Binding a polyketide cyclase with a helical minibinder

This site asks a binder to cover greasy side chains while accommodating the acids and arginines around them. Burying hydrocarbon is generally favorable, but burying a charge without a partner is costly. The target is an actinomycete protein of the polyketide cyclase / dehydrase and lipid transport family, and the binder has 64 residues.

Target sequence: MRVYEIDRSVAIRRPPDAVFALLADVQDVEPIPRRAPVEMVKEPLGATRIGTRWHERVRLLPGWWLRIESVVTELREPNLLGMDFRSRPWSGHLTYEISTDGDRGSVLHHHEILRVHRPLSALTRPIGRALERHIRERLADLRLVLEEGAPT

Starting binder: GLRIDADGPEFRRIVIRFLRESPTPLAAWPALARYLKENYGVENGAGRIFFGFARVYREWRAAR

Predicted starting complex, target first:
Amino acid sequence: MRVYEIDRSVAIRRPPDAVFALLADVQDVEPIPRRAPVEMVKEPLGATRIGTRWHERVRLLPGWWLRIESVVTELREPNLLGMDFRSRPWSGHLTYEISTDGDRGSVLHHHEILRVHRPLSALTRPIGRALERHIRERLADLRLVLEEGAPT
Amino acid sequence: GLRIDADGPEFRRIVIRFLRESPTPLAAWPALARYLKENYGVENGAGRIFFGFARVYREWRAAR
Repeated sequence: MRVYEIDRSVAIRRPPDAVFALLADVQDVEPIPRRAPVEMVKEPLGATRIGTRWHERVRLLPGWWLRIESVVTELREPNLLGMDFRSRPWSGHLTYEISTDGDRGSVLHHHEILRVHRPLSALTRPIGRALERHIRERLADLRLVLEEGAPT
Repeated sequence: GLRIDADGPEFRRIVIRFLRESPTPLAAWPALARYLKENYGVENGAGRIFFGFARVYREWRAAR
């Protein structure tokens, strides 16, 4: 088993409640992004709360589906959202911490611990790079959507 | 479950329609998510769908 720990922050020109609302709606815990068919179920439906679960299936190859389970383990709106996630090749925990940055802004901090199981852990350098790129791109996309059209 | 390919041309076409009808991508997202729930059975907040939306927006904005 190999463990990765990533910390990354981004400043966003929207207040913490706006950032939190989007994050609570759009959880995606895949550490290696793939352009593959996905099935996802939120359980229970409705507002995200501690114990909310996500059941995700990603088709990696014909006839092979990766199942990912996530559960919300920490929630203090609008400042904290944390989840455990688990699949056959990997597991871990992520948190989003959102703090005020001036009158109109936030700092969003993504902390993630990823545990990669054998035999996939043999690809250590590519996995670490993929995770860092995934997190960076995800945070950039969140910022882009949140900030477009926001007051300057 | 989720029955639309976030990398497909149908998804892209739908996303661009909502982007054209909304003042910002943040305003477009709730309307798109509702449409996908009602027409494709996609639940609100599917992360891959959101990041597919963000990708289409980024590419569409750059092409304009």

All structures and binding outcomes here are computational estimates, and none has been measured.

At the start, the binder's third helix lays F50 against target L22, V26, L142 and V145, and F51 against target D28, R138, D141 and L142. Its second helix meets target V145 through P25 and L26. Every replacement below is in the binder, and each variant is made from and compared with the incumbent, the best design so far.

Do D7→E, E43→K and R55→A reduce affinity for the target? Yes, they are predicted to reduce it. Binder E7 gains a salt bridge to target R35, K43 rests on target V41, and A55 removes a positive charge near target R35. These look helpful, so the contacts explain little, although binder R48 loses its hydrogen bond to the backbone of target R34.

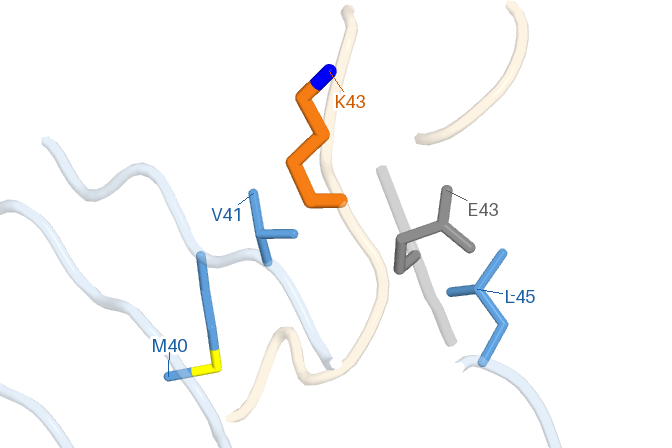
E43→K near target M40, V41 and L45, with the old side chain gray, the new one orange and target residues blue. Here and below, any dashes link polar atoms that lie close in one sampled model; the text goes by what most predictions agree on, which may be fewer bonds.

Is binding diminished in the variant with L2→F, P25→F and W29→K? Yes, greatly, by prediction. Binder L2 originally lies against target V38 and E39, P25 against target V145 and E148, and W29 against target V26 while hydrogen bonding to target D25. The variant cannot be placed reliably, so what becomes of these contacts is unknown.

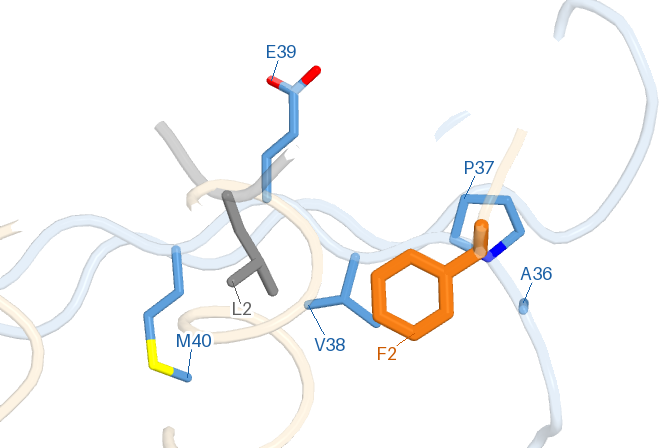
L2→F, laid onto the earlier pose, near target V38, E39 and M40.

What is the best estimate for R48→K with A54→E: stronger, weaker or preserved binding? Much weaker, by this estimate, with no dependable binding arrangement. Binder R48 normally pairs with target E30 and touches target R34 and V38. Binder A54 sits against target D141, so a glutamate there plausibly brings two acids together, though the lysine may share the blame.

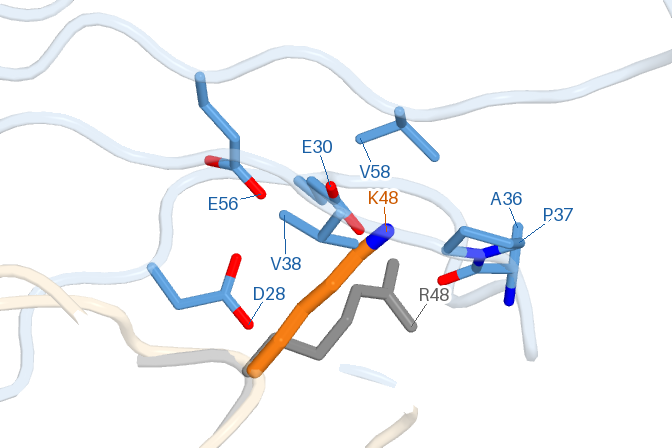
R48→K, laid onto the earlier pose, near target E30, V38 and E56.

How do R3→V, W29→R and A46→R change affinity? They probably lower it a great deal. Binder V3 finds target A36, and R46 forms a salt bridge with target D25. However, R29 only grazes the area where tryptophan held target D25 and V26. The binder shifts, and its P25 and L26 leave target V145, suggesting that the second helix has been unseated.

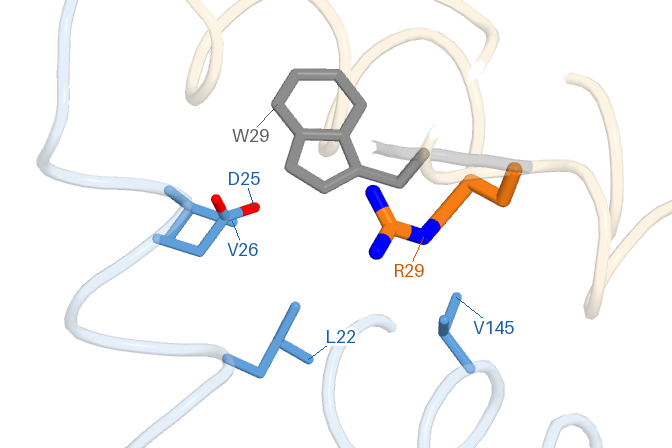
W29→R near target L22, D25, V26 and V145.

Do L2→Y, E43→L and G45→L reduce affinity? Yes, in the prediction they do. Binder Y2 gives up leucine's contacts with target V38 and E39. Binder L43 and L45 only skim the target, like the residues they replace, so the added hydrocarbon seems to bury little in return.

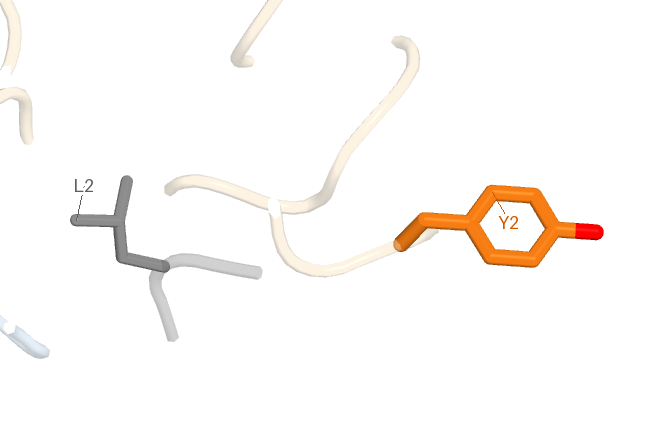
L2→Y, with the old binder laid onto the new pose and no target residue close enough to draw.

Is binding diminished with F50→M and R58→K? Yes, the modelled loss is large. Binder K58 keeps the salt bridge to target D141 and adds contact with target L144. Binder M50 still reaches target V26, L142 and V145 but misses L22, while binder L26 loses target V145 and L146. A flexible methionine may fill this greasy patch less well than a flat ring.

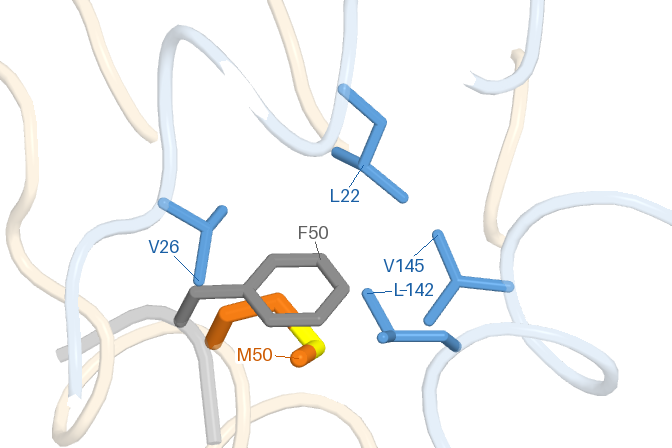
F50→M among target L22, V26, L142 and V145.

Would L26→M with R55→F strengthen, weaken or preserve binding? The estimate is that they weaken it. Binder M26 keeps target L146 but trades V145 for L22. Binder F55 removes the positive charge near target R35, yet its ring finds no lasting partner, so it may simply be exposed grease.

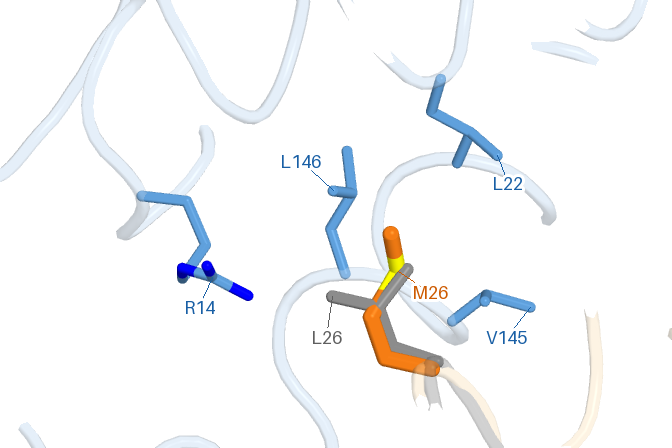
L26→M near target L22, V145 and L146.

How do L26→Y and F53→L change affinity? They probably lower it sharply. Binder Y26 hydrogen bonds to target R14 and touches target L146 and A150, but leaves V145. The smaller binder L53 also loses target V145. Uncovering that valine from two sides may cost more than the hydrogen bond repays.

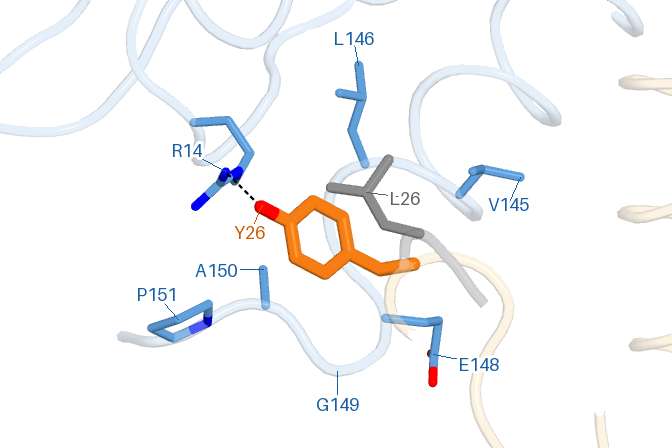
L26→Y near target R14, V145, L146 and A150.

Do L2→I and F50→Y reduce affinity? Yes, a large reduction is predicted. Binder I2 loses target V38 and E39. Binder Y50 keeps all four of phenylalanine's neighbors, but binder F51 loses target D141 and L142, and binder L26 loses target V145. The added hydroxyl may fit poorly among hydrocarbons and disturb the packing nearby.

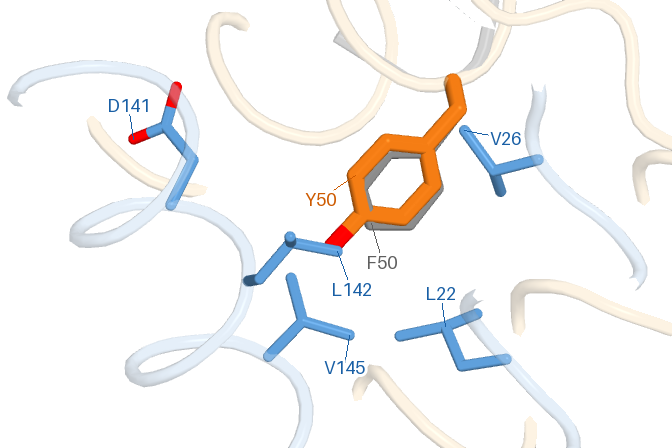
F50→Y among target L22, V26, L142 and V145.

Is binding diminished with L2→W, F50→M and R55→Q? Yes, it is computed to be far weaker. Binder W2 keeps target V38 and E39 and adds a hydrogen bond to the backbone of target M40, while Q55, no longer a charge beside target R35, just brushes target R34. Binder M50 and F51 both lose target L142. Gains at the edge apparently cannot offset poorer central packing.

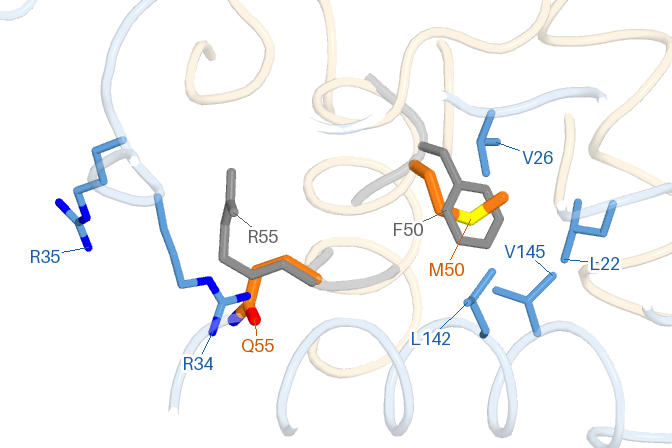
F50→M and R55→Q with target L22, V26, R34, R35, L142 and V145.

What is the best estimate for L2→S, L26→M and E43→G? Weaker binding, by this estimate. Binder M26 retains both target V145 and L146 this time. The small S2 lets go of target V38 and E39, and G43 gives up a faint touch on target L45. The lost packing at binder position 2 is a plausible cause, though it is not tested alone.

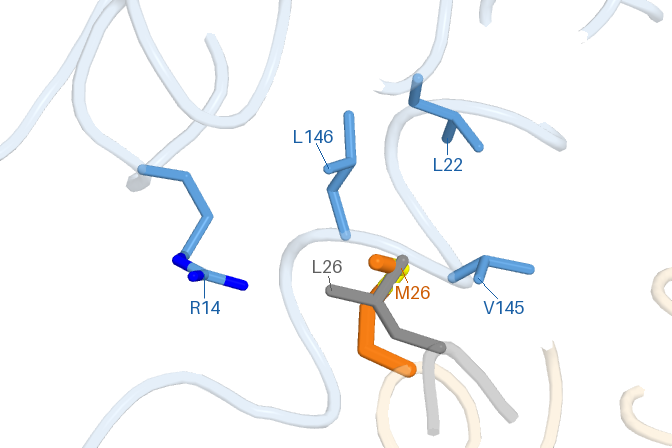
L26→M near target R14, L22, V145 and L146.

How do R3→M and R48→A change affinity? They probably leave it about unchanged. Binder A48 surrenders the salt bridge to target E30 and the hydrogen bond to the backbone of target R34. Binder M3 settles on target P37, V38 and E39, where arginine had no lasting contact. Either the new packing compensates or the polar contacts are worth little. The starting design remains the incumbent.

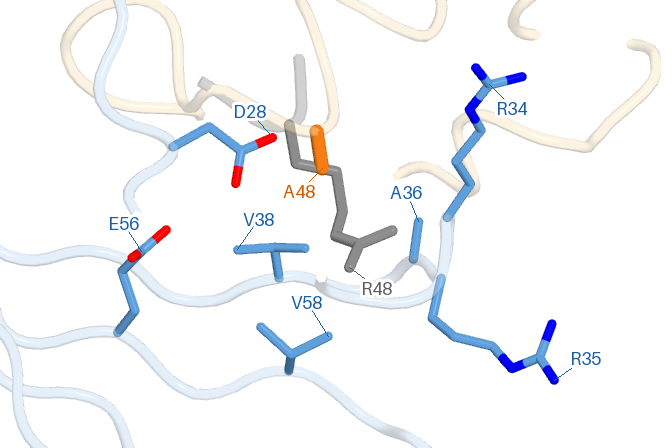
R48→A near target R34, V38 and E56.

Do G45→S, A46→R and A54→V reduce affinity? No, they are predicted to raise it. Binder R46 makes a salt bridge to target D25, which alanine hardly reached. Binder V54 stays against target D141 with more bulk and no charge, and S45 lightly touches target D28 and M40. The backbone of binder G47 gains a hydrogen bond to target D28, although binder F51 loses target D28 and L142. The same salt bridge accompanied a loss when binder W29 was replaced, so it is no guarantee alone. All three replacements enter the new incumbent.

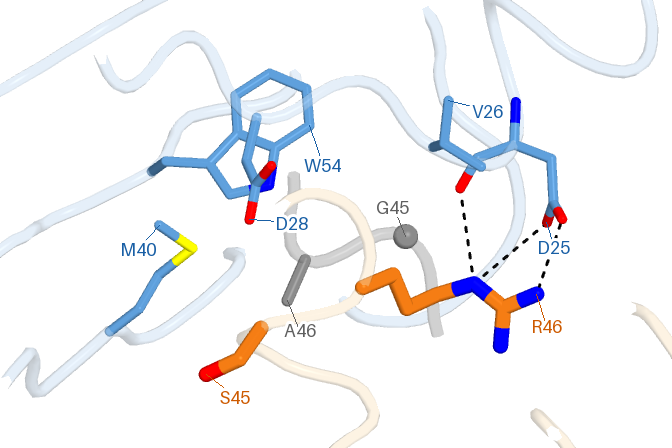
A46→R and G45→S near target D25, D28 and M40.

Is binding diminished with T24→N and N44→A? No, it is predicted to be enhanced. Binder N24 exchanges threonine's contact with target G149 for a hydrogen bond to the backbone of target E148. Where asparagine touched only target V41, binder A44 nestles against target M40, V41 and K42, and its backbone hydrogen bonds to target W54. The smaller side chain may let this loop approach more closely. Binder L26 moves from target V145 to L144 and E148, and binder W29 loses its hydrogen bond to target D25. Both replacements join the incumbent.

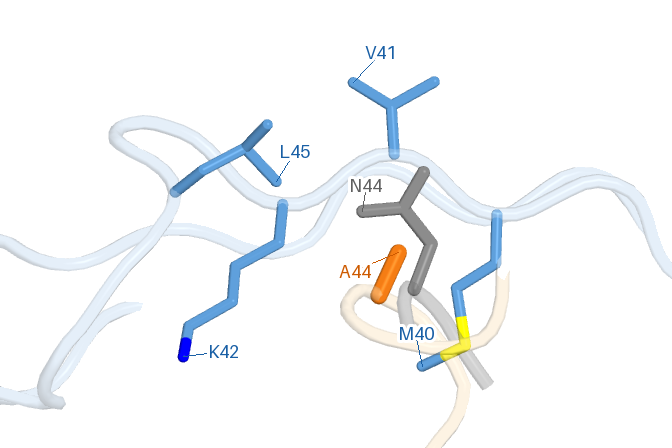
N44→A near target M40, V41, K42 and L45.

Would N24→Y, R48→K and R58→L strengthen, weaken or preserve binding? They weaken it greatly, by this estimate, and the binder has no trustworthy placement. The replacements remove the amide that bonds to the backbone of target E148, alter the side chain on target V38, and take away the charge paired with target D141. Their separate costs cannot be told apart.

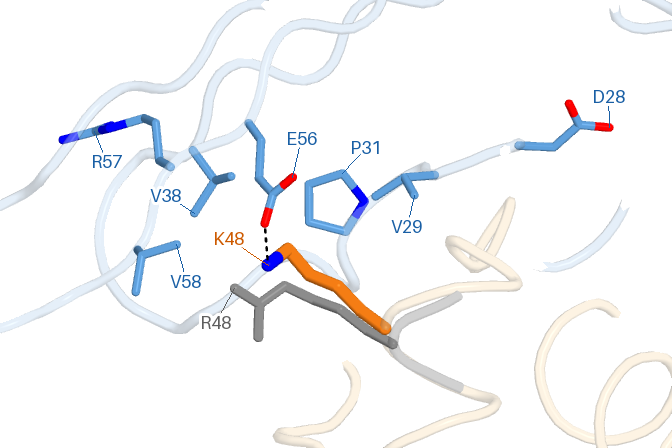
R48→K near target D28, V38 and E56.

How do G47→Y, V54→N and R55→Y change affinity? They probably lower it steeply. Binder G47 only skims target V26, Q27 and D28, whereas Y47 presses on target D28, H134 and R138. Binder N54 stays on target D141, and Y55 leaves the vicinity of target R35 without finding a partner. The binder shifts, and its N24 bonds to the backbone of target G149 instead of E148. A ring in place of glycine may wedge the helix out of position.

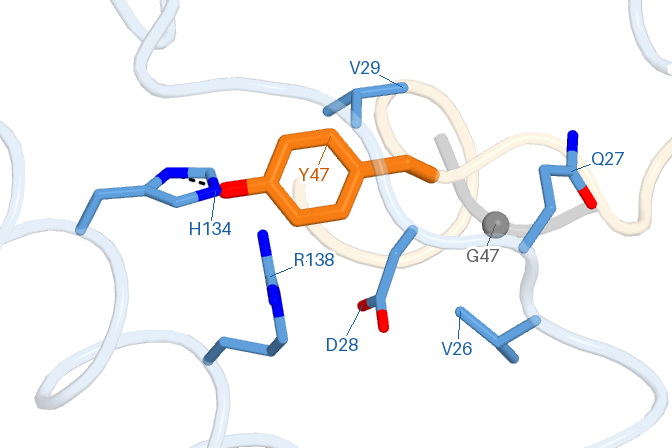
G47→Y near target D28, H134 and R138.

Do D7→V and F50→V reduce affinity? Yes, the predicted drop is large, and no reliable complex emerges. Binder D7 has only slight contact with target R35, while F50 spans target L22, V26, L142 and V145. Valine being too short for that patch is the likelier explanation.

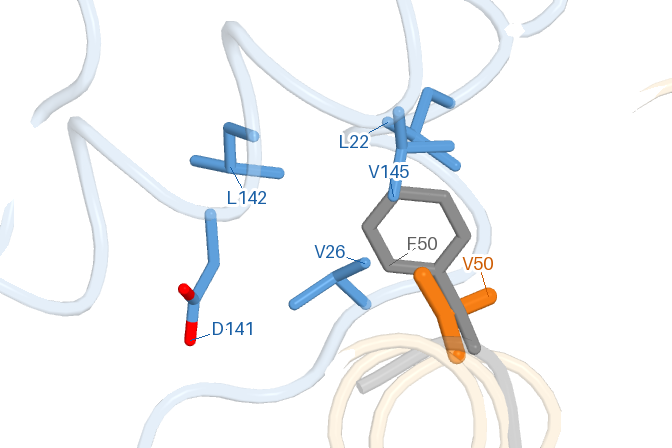
F50→V among target L22, V26, L142 and V145.

The best design overall carries T24→N, N44→A, G45→S, A46→R and A54→V. Its interface is modelled with confidence, and it is predicted to bind better than the start.

Final binder: GLRIDADGPEFRRIVIRFLRESPNPLAAWPALARYLKENYGVEASRGRIFFGFVRVYREWRAAR

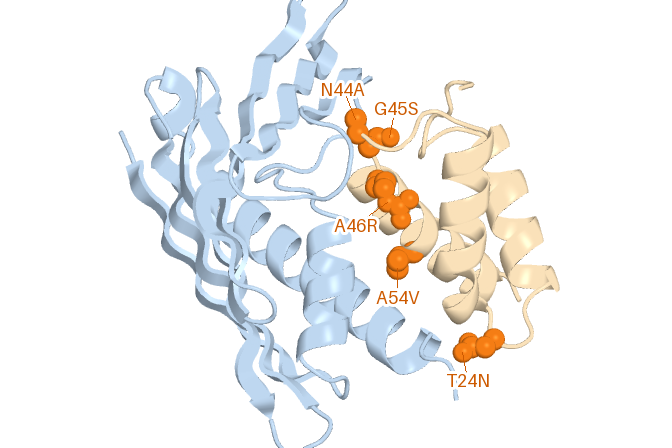
The final complex, with the target pale blue, the binder pale orange and side chains that differ from the start as orange spheres.

What does this target want from a binder? The predictions favor phenylalanine at binder position 50, covering target L22, V26, L142 and V145. Every variant with methionine, tyrosine or valine there fares far worse, although each carries other replacements. Around it, the best design keeps binder F51 on target R138 and L142, W29 on target V26, and L26 and Y57 on target L144.

At the rim, the predictions favor arginines at binder positions 46 and 58 facing target D25 and D141, with a small nonpolar residue at 54. They also favor asparagine at binder 24 for the backbone of target E148, alanine at 44 against the target's M40 to K42 strand, and serine at 45, though these gains come in groups.

The predictions argue against an acid at binder 54, bulk at 47, a positive charge replacing W29, and large greasy side chains with nothing to cover. Removing binder R55 never yields a better variant, despite its like charge near target R35. An extra contact at the edge seems a poor trade whenever the central hydrophobic patch loses its cover.